# Designing an antibody against the protein component of ribonuclease P

An arginine sits on a strand at the centre of this site, with loops from both antibody chains gathered around it. It belongs to our target, the protein component of ribonuclease P from Alphaproteobacteria, of which the sequence shown may be a single domain. All structures and binding changes here come from computation, and none has been observed experimentally.

Target sequence: MALDQECQRRVVKKLSLEEDKKEEKFSQHNRISKLRKRSEFLDLRKNCKTYRGKSIISNYQFSNDQISKVGLTVTKRIGSSVVRNRIKRILRAIIQKNKEFFVKPLYLEIIAKKEILKCKFEVIEKDIKNILIKIS

Starting antibody Fv: VH: EVQLVESGGVLVKPGGSLKLSCAASGFKEGYYMESWVRQTPEKRLEWVATIKQDGGSTYYTDDVKGRFTVSRDNARNNLFLQMSHLRSEDTGIYYCSRGEIEDEPIFWGRGTTLTVSS VL: DIQMTQSPTSLSVSVGETVTITCRISENAYDNVAWYQQKEGKSPQLLVYAANKLEDGVPSRFSGSGSGTQYSLKINSLQSEDFGNYYCQHYGGEEWTFGGGTKVEIK

Computed backbone of the complex, before any changes:
């Protein structure tokens, strides 16, 4: 009787550990940090694939780091500082909302086109989702 | 004033080799890609090769893979197309082109003529 | 592989007529379509980019339209200097695709 209960506890413990490992592994695949250094942007542009959407241009390259990195490029030609910051917030919100589509770790630069100023949130989101789905 | 000037096109026998050059001038620093496009005697335009910013990754149409190599000299701002094992179907006018990624204009040179014939 | 089908292959038209050239693309081009005019002995000259944006210096009788998989170039009131070859191009990435071309001849 005692040996049977001991075996059952070992099985439950083992299953619980396997669930913890699975959750940790899934969490690592969904981690997204920022591309910030100019050298990271330049390196990406040199060897990336480029995909042109309606509102954005995306540059992507699969990552060897097991972590995705996303950089945003919204230049002065888009508008004032207030306008550029609003566009960046929209793009960050779209990335956060769609983290599940980062199936493989990748470096991603999103460049705003002038057309983004006339696009609704849903159009911009569709542009980003299209590239994430295409490369997964 | 931006300019792209191709050179090096000549008559070459089948199986031969040739290097085309493209001199770029007047361009601002920026984010771009550079390409070779050829025009056949039948007036069809065919993309040949692309090289990414500052001599990065290269891309080729299937017909030329293993025979053509696109490259650039960053210091002199020259683009090259090294061609080998030339065939008669490689005959055409070769244009270099530069696409500005953010601004979307596509600039073309004046072309250089390659003839591959016995 | 992206395929572009340009039609018609040729046109014979009179000065003053309106011409429409169409390109069909095997996948959504997201407006990454350009139109070129090539006159005899010259390199291709950009007319329209981003589907509907007119290049600086191009006469307003030229216009581009379309979305998705189908795009058109329209020439209103064709002029004698407009004859030549016309090409569409998809430029959404590193690999470009061109339409087969349309020869526009003055009748």
């Amino acid at each position: 009787m005692a040996l049977d209960q001991e075996c059952q506890r070992r099985v439950v413990k083992k299953l619980s550990l396997e669930e913890d490992k699975k959750e940790e592994k899934f969490s690592q695949h969904n981690r997204i940090s920022k591309l910030r250094k100019r050298s990271e942007f330049l390196d990406l542009r040199k060897n990336c694939k480029t995909y042109r959407g309606k509102s954005i241009i995306s540059n992507y390259q699969f990552s060897n780091d097991q972590i995705s990195k996303v950089g945003l490029t919204v230049t002065k030609r888009i508008g004032s500082s207030v306008v550029r910051n609003r566009i960046k917030r929209i793009l960050r919100a779209i990335i956060q909302k769609n983290k599940e589509f980062f199936v493989k770790p990748l470096y991603l630069e999103i460049i705003a086109k002038k057309e983004i100023l006339k696009c609704k949130f849903e159009v911009i989101e569709k542009d980003i989702k299209n590239i994430l789905i295409k490369i997964s | 004033e931006v300019q792209l000037v191709e050179s090096g096109g000549v008559l070459v026998k089948p199986g031969g080799s040739l290097k085309l050059s493209c001199a770029a001038s007047g361009f601002k620093e920026g984010y771009y890609m550079e390409s070779w496009v050829r025009q056949t005697p039948e007036k069809r335009l065919e993309w040949v090769a692309t090289i990414k910013q500052d001599g990065g990754s290269t891309y080729y149409t299937d017909d030329v893979k293993g025979r053509f190599t696109v490259s650039r000299d960053n210091a002199r701002n020259n683009l090259f197309l090294q061609m080998s094992h030339l065939r008669s179907e490689d005959t055409g006018i070769y244009y270099c082109s530069r696409g500005e990624i953010e601004d979307e204009p596509i600039f073309w040179g004046r072309g250089t003529t390659l003839t591959v014939s016995s | 592989d992206i395929q572009m089908t340009q039609s018609p292959t040729s046109l014979s038209v009179s000065v003053g007529e309106t011409v429409t050239i169409t390109c069909r693309i095997s996948e959504n081009a997201y407006d990454n379509v350009a139109w070129y005019q090539q006159k005899e002995g010259k390199s291709p000259q950009l007319l329209v980019y981003a589907a509907n944006k007119l290049e600086d210096g191009v006469p307003s009788r030229f216009s581009g339209s379309g979305s998705g998989t189908q795009y058109s170039l329209k020439i209103n009131s064709l002029q004698s200097e407009d004859f030549g070859n016309y090409y569409c191009q998809h430029y959404g990435g590193e690999e470009w695709t061109f339409g087969g071309g349309t020869k526009v001849e003055i009748k």

Numbering runs sequentially along each chain rather than following an antibody scheme. Antibody residues are always marked heavy or light, and all others belong to the target.

The central arginine is Arg52. Its strand runs from Lys49 through Thr50 and Tyr51, and nearby strands contribute Ile57, Asn59 and Ile111. The surroundings are strongly basic, with Arg45, Lys46, Arg77 and Lys113. Each step is compared with the parent, meaning the best design so far.

## Step 1: heavy D54G and light Y30D

Heavy Asp54, in CDR-H2, only grazes Lys46. Light Tyr30, in CDR-L1, packs against Tyr51 and Gly53 and hydrogen-bonds to Asn130.

Predicted binding is essentially unchanged, so the starting design remains the parent. Heavy Gly54 stays at the fringe, while light Asp30 trades the ring's contacts for a hydrogen bond to Tyr51. Neither original side chain appears essential, although opposing effects could cancel.

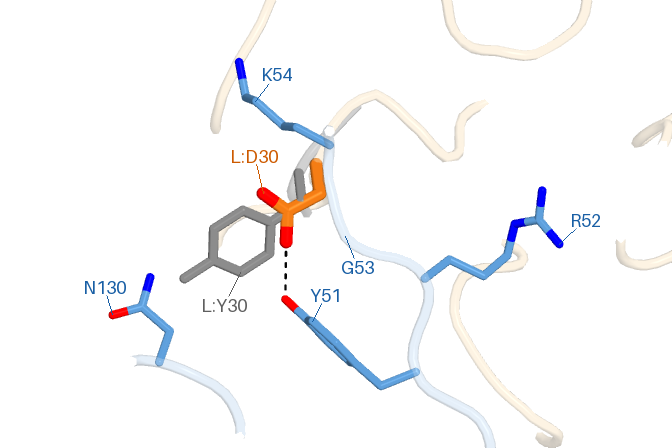
Light Y30D near target Tyr51, Gly53 and Asn130, with the old side chain gray, the new one orange and target residues blue. In every panel, a dashed line is a polar contact in that particular model; a bond that most other predictions lack is treated as absent in the text.

## Step 2: heavy G99D and heavy E102L

Both substitutions lie in CDR-H3. Heavy Gly99 has no lasting contact with the target, while heavy Glu102 forms a salt bridge with Arg77 and packs against Ile111.

The pair gives a predicted gain and is carried forward in the new parent. Heavy Asp99 forms a salt bridge with Arg52, and heavy Leu102 packs against Thr75 and Ile111. Meanwhile, heavy Glu104 gives up its salt bridges to Arg52 and Lys113, and heavy Ile101 its backbone hydrogen bond to Arg52.

A plausible reading is that the arginine gets a better-placed acid while Ile111 gets a nonpolar neighbour. We cannot divide the credit between the two.

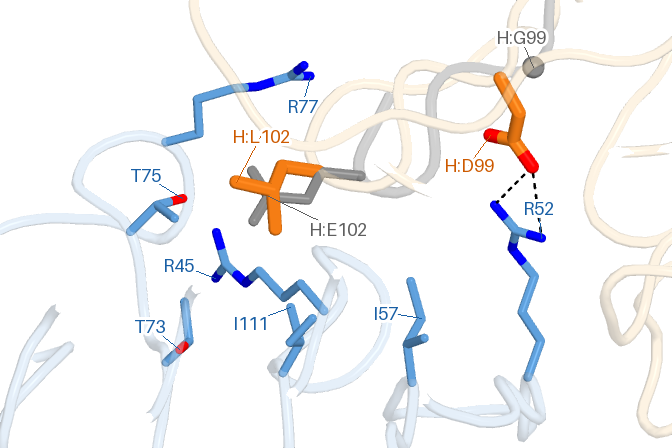
Heavy G99D and E102L with target Arg52, Thr75, Arg77 and Ile111.

## Step 3: heavy Y59R and light E94K

Heavy Tyr59 packs against Lys49 and hydrogen-bonds to the Cys48 backbone. Light Glu94, in CDR-L3, lies against Lys49 and Thr50 and hydrogen-bonds to the Thr50 backbone.

A large predicted loss follows, and the parent stands. No reliable binding arrangement emerges, so there are no new contacts to read. Both substitutions bring positive charge toward Lys49, and one also removes an acid. Repulsion is a reasonable suspect, but this step cannot assign it to either position.

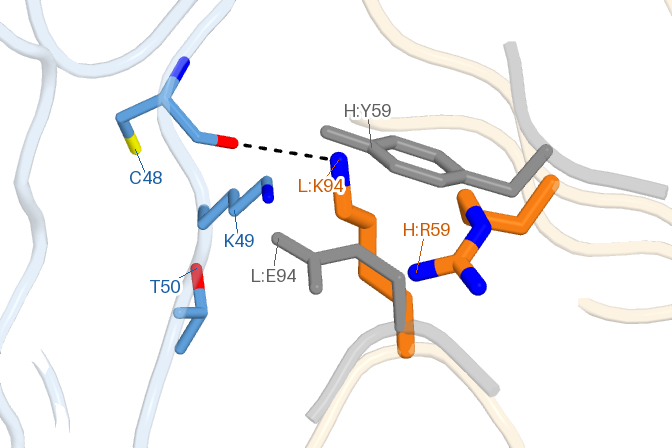
Heavy Y59R and light E94K with target Cys48, Lys49 and Thr50.

## Step 4: heavy I101Q and light N32E

Heavy Ile101 packs against Ile57. Light Asn32 rests against Arg52 and hydrogen-bonds to its backbone and to Lys113.

Here the predicted loss is large, and neither substitution is kept. The antibody shifts on the target. Heavy Gln101 makes only glancing contacts, light Glu32 now meets Tyr51 and forms a salt bridge with Lys134, and heavy Tyr31 loses its hold on Asn59. The new salt bridge apparently cannot make up for the disturbed fit, which either substitution could have caused.

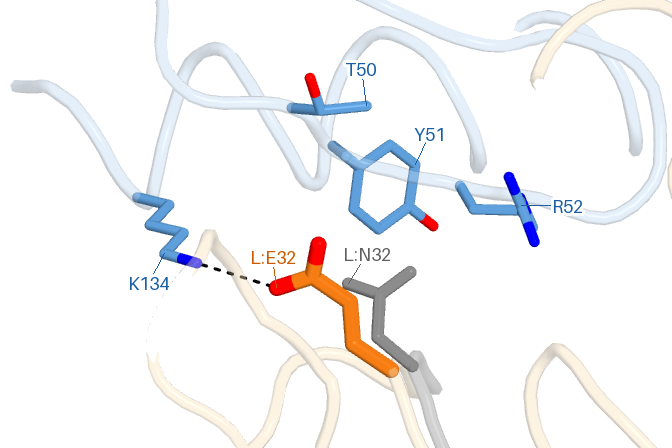
Light N32E with target Thr50, Tyr51, Arg52 and Lys134, the old binder superimposed on the new pose.

## Step 5: heavy D54G

This substitution from step 1 now appears alone. In the current parent, heavy Asp54 still just brushes Lys46.

The prediction hardly moves, and the parent is retained. Heavy Gly54 is equally peripheral, although heavy Lys52 now packs against Lys46. An acid that is near a lysine without pairing with it seems to contribute little.

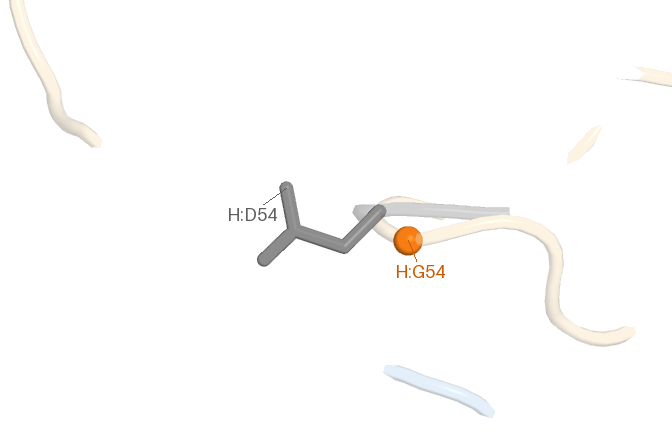
Heavy D54G, with no target residue close enough to be drawn.

## Step 6: heavy Q53P

Heavy Gln53, in CDR-H2, has only faint contact with Arg45 and Lys46.

This single substitution produces a large predicted loss and is discarded. Heavy Pro53 touches the same residues just as lightly, so local contacts do not explain the result. Elsewhere, heavy Tyr31 leaves Ile111, the heavy Ser57 backbone loses its bond to Asn47, and light Asn32 lets go of Lys113. Proline restricts backbone angles and lacks an amide hydrogen, so it may distort the loop and unsettle its neighbours.

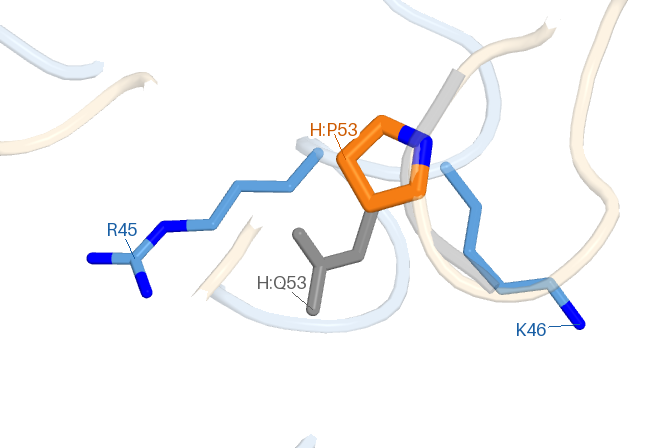
Heavy Q53P beside target Arg45 and Lys46.

## Step 7: light N32D

Light Asn32 packs against Arg52 and hydrogen-bonds to the Arg52 backbone and to Lys113. Aspartate has almost the same shape but carries a negative charge.

The result is a large predicted loss, leaving the parent in place. Light Asp32 still touches Arg52, but the hydrogen bonds are gone. An amide can donate a hydrogen bond to a backbone carbonyl, whereas a carboxylate cannot and is costly to strip of water. That difference probably matters more here than the target's positive charge, and it may also contribute to step 4.

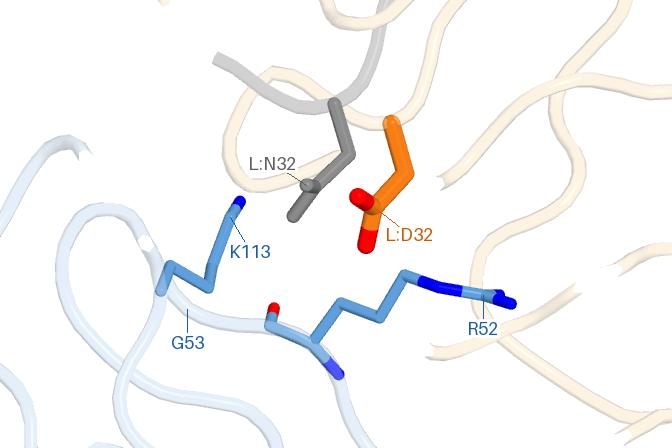
Light N32D with target Arg52, Gly53 and Lys113.

## Step 8: light N32Q and light E94D

One substitution lengthens the amide that bonds to the Arg52 backbone and Lys113. The other shortens the acid that lies against Lys49 and Thr50.

Predicted binding holds level, so the parent stays. Light Gln32 packs against Arg52, keeps the Lys113 bond and finds the backbone of Gly53 instead. Light Asp94 retains the Lys49 packing and the bond to the Thr50 backbone. Both positions seem to tolerate a change of length when the functional group is preserved.

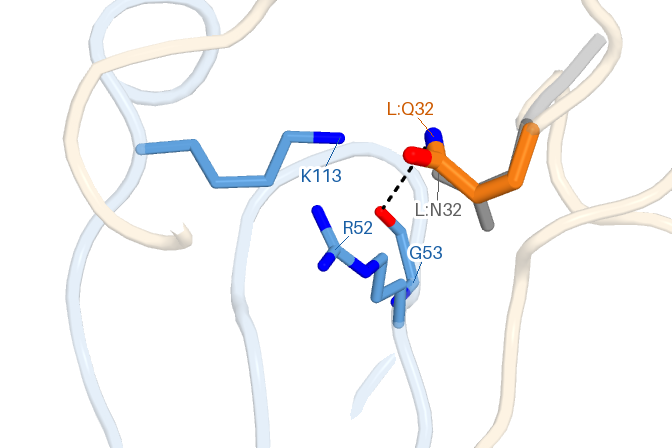
Light N32Q with target Arg52, Gly53 and Lys113.

## Step 9: heavy D99E and heavy L102F

Heavy Asp99 is paired with Arg52, and heavy Leu102 lies against Thr75 and Ile111. Each is replaced by a larger residue of similar character.

There is no clear predicted gain or loss, and the pair is not adopted. Heavy Glu99 keeps the salt bridge. Heavy Phe102 extends the packing to Thr73, but heavy Ile101 loses contact with Ile57. The extra bulk seems to fit while merely exchanging one contact for another.

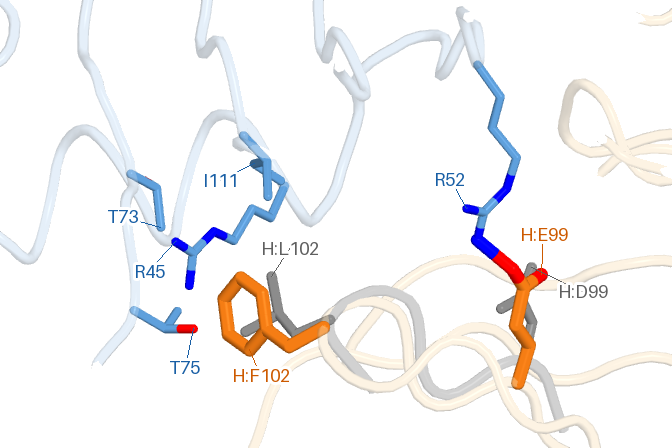
Heavy D99E and L102F with target Arg52, Thr73, Thr75 and Ile111.

## Step 10: heavy Y31V and heavy G56D

Heavy Tyr31, in CDR-H1, packs against Arg45, Asn59 and Ile111 and hydrogen-bonds to Asn59. Heavy Gly56 skims Lys46 and Asn47.

Together they bring a large predicted loss and are dropped. Heavy Val31 makes no stable contact, and heavy Asp56 only brushes Lys46. The antibody moves, and heavy Ser57 loses its backbone bonds to Lys46 and Asn47. Valine is probably too short to replace the ring, but removing a loop glycine could also strain CDR-H2.

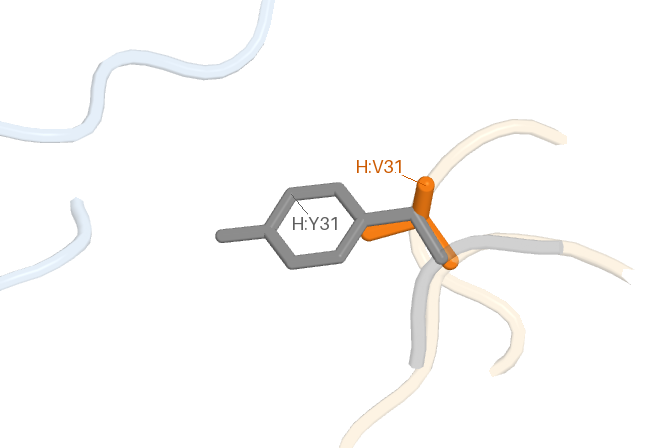
Heavy Y31V, the old binder superimposed on the new pose, with no target residue close enough to be drawn.

## Step 11: light Y30R

In the current parent, light Tyr30 packs only against Gly53.

The substitution is predicted to be neutral and is not carried forward. Light Arg30 packs against Tyr51 and Gly53 and hydrogen-bonds to Tyr51 and the Arg52 backbone, so a richer set of contacts need not mean stronger predicted binding. With tyrosine, aspartate and arginine all tolerated, this position is probably exposed enough to accommodate varied chemistry.

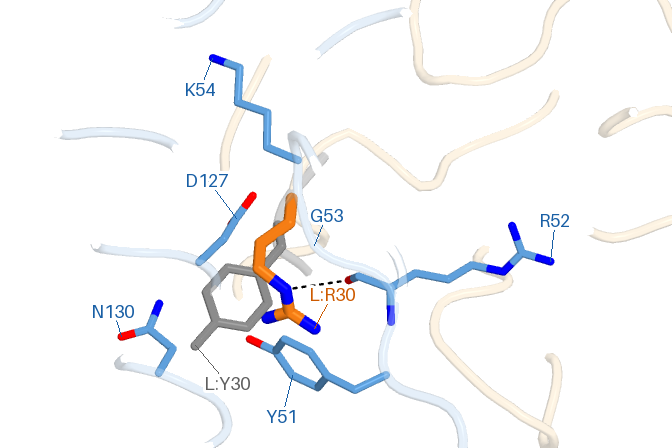
Light Y30R with target Tyr51, Arg52, Gly53 and Lys54.

## Step 12: light A50Q

Light Ala50, in CDR-L2, is only just in contact with Glu115.

No appreciable change is predicted, and we keep the parent. Light Gln50 reaches toward Lys113 and Glu115 without engaging either firmly, while light Asn32 loses its bond to Lys113. There appears to be room here, but no well-placed partner for the longer side chain.

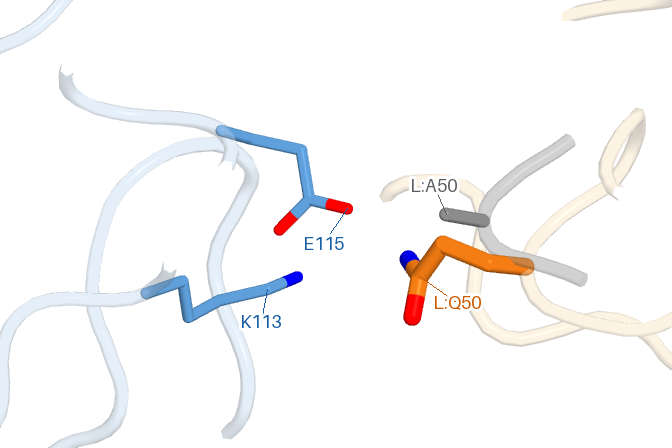
Light A50Q near target Lys113 and Glu115.

## Step 13: heavy Y59R

This substitution from step 3 now comes without its partner. It removes the tyrosine that packs against Lys49 and bonds to the Cys48 backbone.

Predicted binding is about the same, and the parent is unchanged. Heavy Arg59 sits close to the like-charged Lys49, and heavy Ser57 loses its bonds to Asn47, yet the design tolerates both. The large predicted loss in step 3 therefore points to light E94K, either alone or in combination with this arginine.

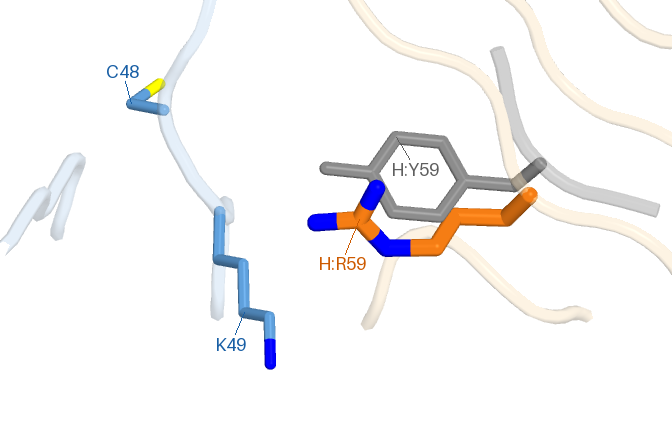
Heavy Y59R beside target Cys48 and Lys49.

## Step 14: heavy G55D and heavy L102N

Heavy Gly55 lies at the edge of the interface by Lys46. Heavy Leu102 packs against Thr75 and Ile111.

The predicted loss is large, and both substitutions are set aside. The complex has no dependable modelled structure. Asparagine may be too short and polar for a patch that accepts leucine, phenylalanine and the longer glutamate. Alternatively, CDR-H2 may need the flexibility of its glycine; this step cannot separate the two.

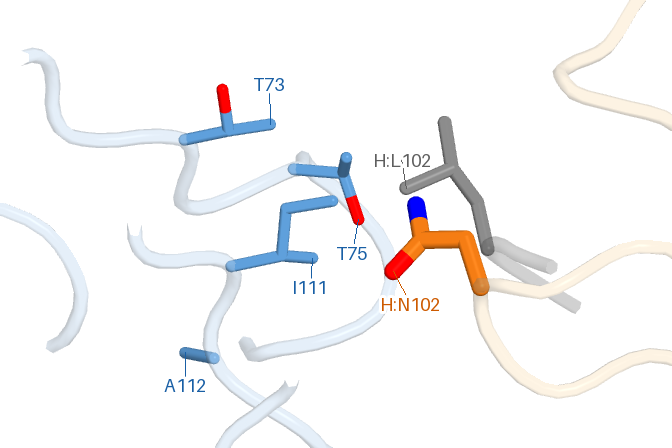
Heavy L102N with target Thr73, Thr75 and Ile111, the variant superimposed on the earlier design's pose.

## Step 15: light Y91I

Light Tyr91, in CDR-L3, packs against Arg52 and hydrogen-bonds to it through its own backbone.

Isoleucine yields a predicted gain, and this design becomes the parent. Light Ile91 keeps the packing but not the hydrogen bond. Across the interface, heavy Met33 now packs against Thr50, heavy Lys52 against Lys46, and heavy Gln53 against Arg45. Some contacts disappear, including heavy Ile101 with Ile57 and the salt bridge from heavy Asp103 to Arg77.

The gain belongs to this one substitution, though its mechanism is an inference. A smaller nonpolar side chain beside Arg52 may let the heavy chain settle closer to the target.

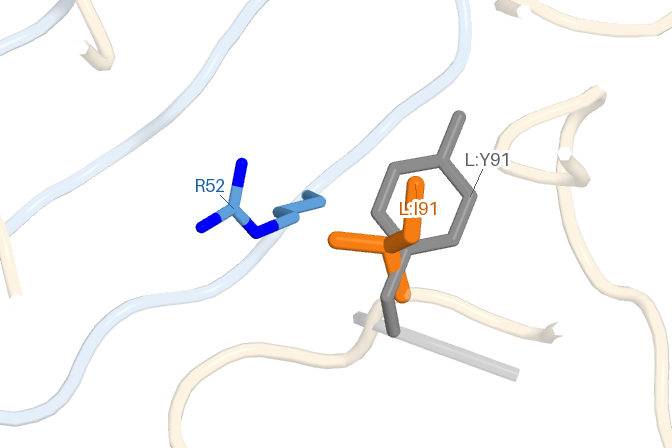
Light Y91I against target Arg52.

## Step 16: heavy D99G and light E94V

Heavy Asp99 forms the salt bridge with Arg52 and here reverts to its starting glycine. Light Glu94 packs against Lys49 and hydrogen-bonds to the Thr50 backbone.

A large predicted loss results, so the parent is kept. The binding arrangement is too uncertain to interpret. Removing both acids plausibly weakens attraction to this basic surface. The starting design has a well-defined place on the target with heavy Gly99, which casts suspicion on light E94V, but the background differs and neither substitution is isolated.

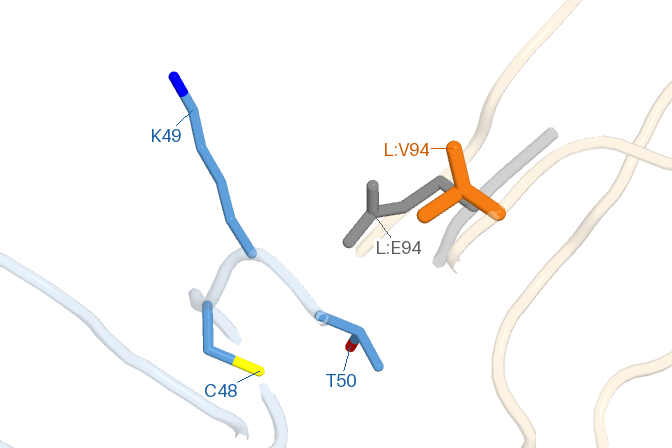
Light E94V with target Cys48, Lys49 and Thr50.

## What this target wants from a binder

The best design is the one from step 15, combining heavy G99D, heavy E102L and light Y91I. It shows a predicted gain over the start and a confidently modelled interface.

Final antibody Fv: VH: EVQLVESGGVLVKPGGSLKLSCAASGFKEGYYMESWVRQTPEKRLEWVATIKQDGGSTYYTDDVKGRFTVSRDNARNNLFLQMSHLRSEDTGIYYCSRDEILDEPIFWGRGTTLTVSS VL: DIQMTQSPTSLSVSVGETVTITCRISENAYDNVAWYQQKEGKSPQLLVYAANKLEDGVPSRFSGSGSGTQYSLKINSLQSEDFGNYYCQHIGGEEWTFGGGTKVEIK

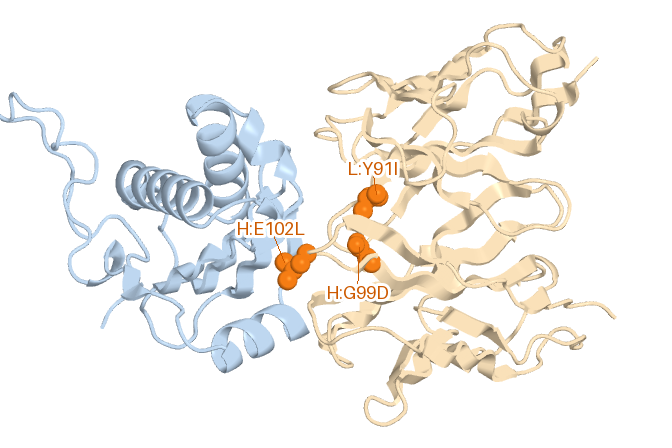
The whole final complex, with the target pale blue, the binder pale orange and side chains that differ from the start as orange spheres.

The predictions favor surrounding Arg52 with complementary chemistry: an acid at heavy 99 for its charge, isoleucine at light 91 against its side chain, and an amide at light 32 for the nearby backbone. Light Gly92 also bonds to this arginine. On either side, they favor leucine or phenylalanine at heavy 102 against Thr75 and Ile111, and glutamate or aspartate at light 94 by Lys49 and Thr50. Heavy Tyr31, spanning Arg45, Asn59 and Ile111, looks worth preserving, although it is never changed alone.

The clearest things to avoid are aspartate at light 32 and proline at heavy 53. Evidence from paired substitutions also cautions against removing the acid at light 94, putting asparagine at heavy 102 or glutamine at heavy 101, and replacing the glycines at heavy 55 and 56 with aspartate. Heavy 54 and 59 and light 30 and 50 tolerate the changes tried. Although the site is basic, the predictions favor acids only where they have a suitable partner, with nonpolar packing and backbone hydrogen bonds holding the rest of the interface.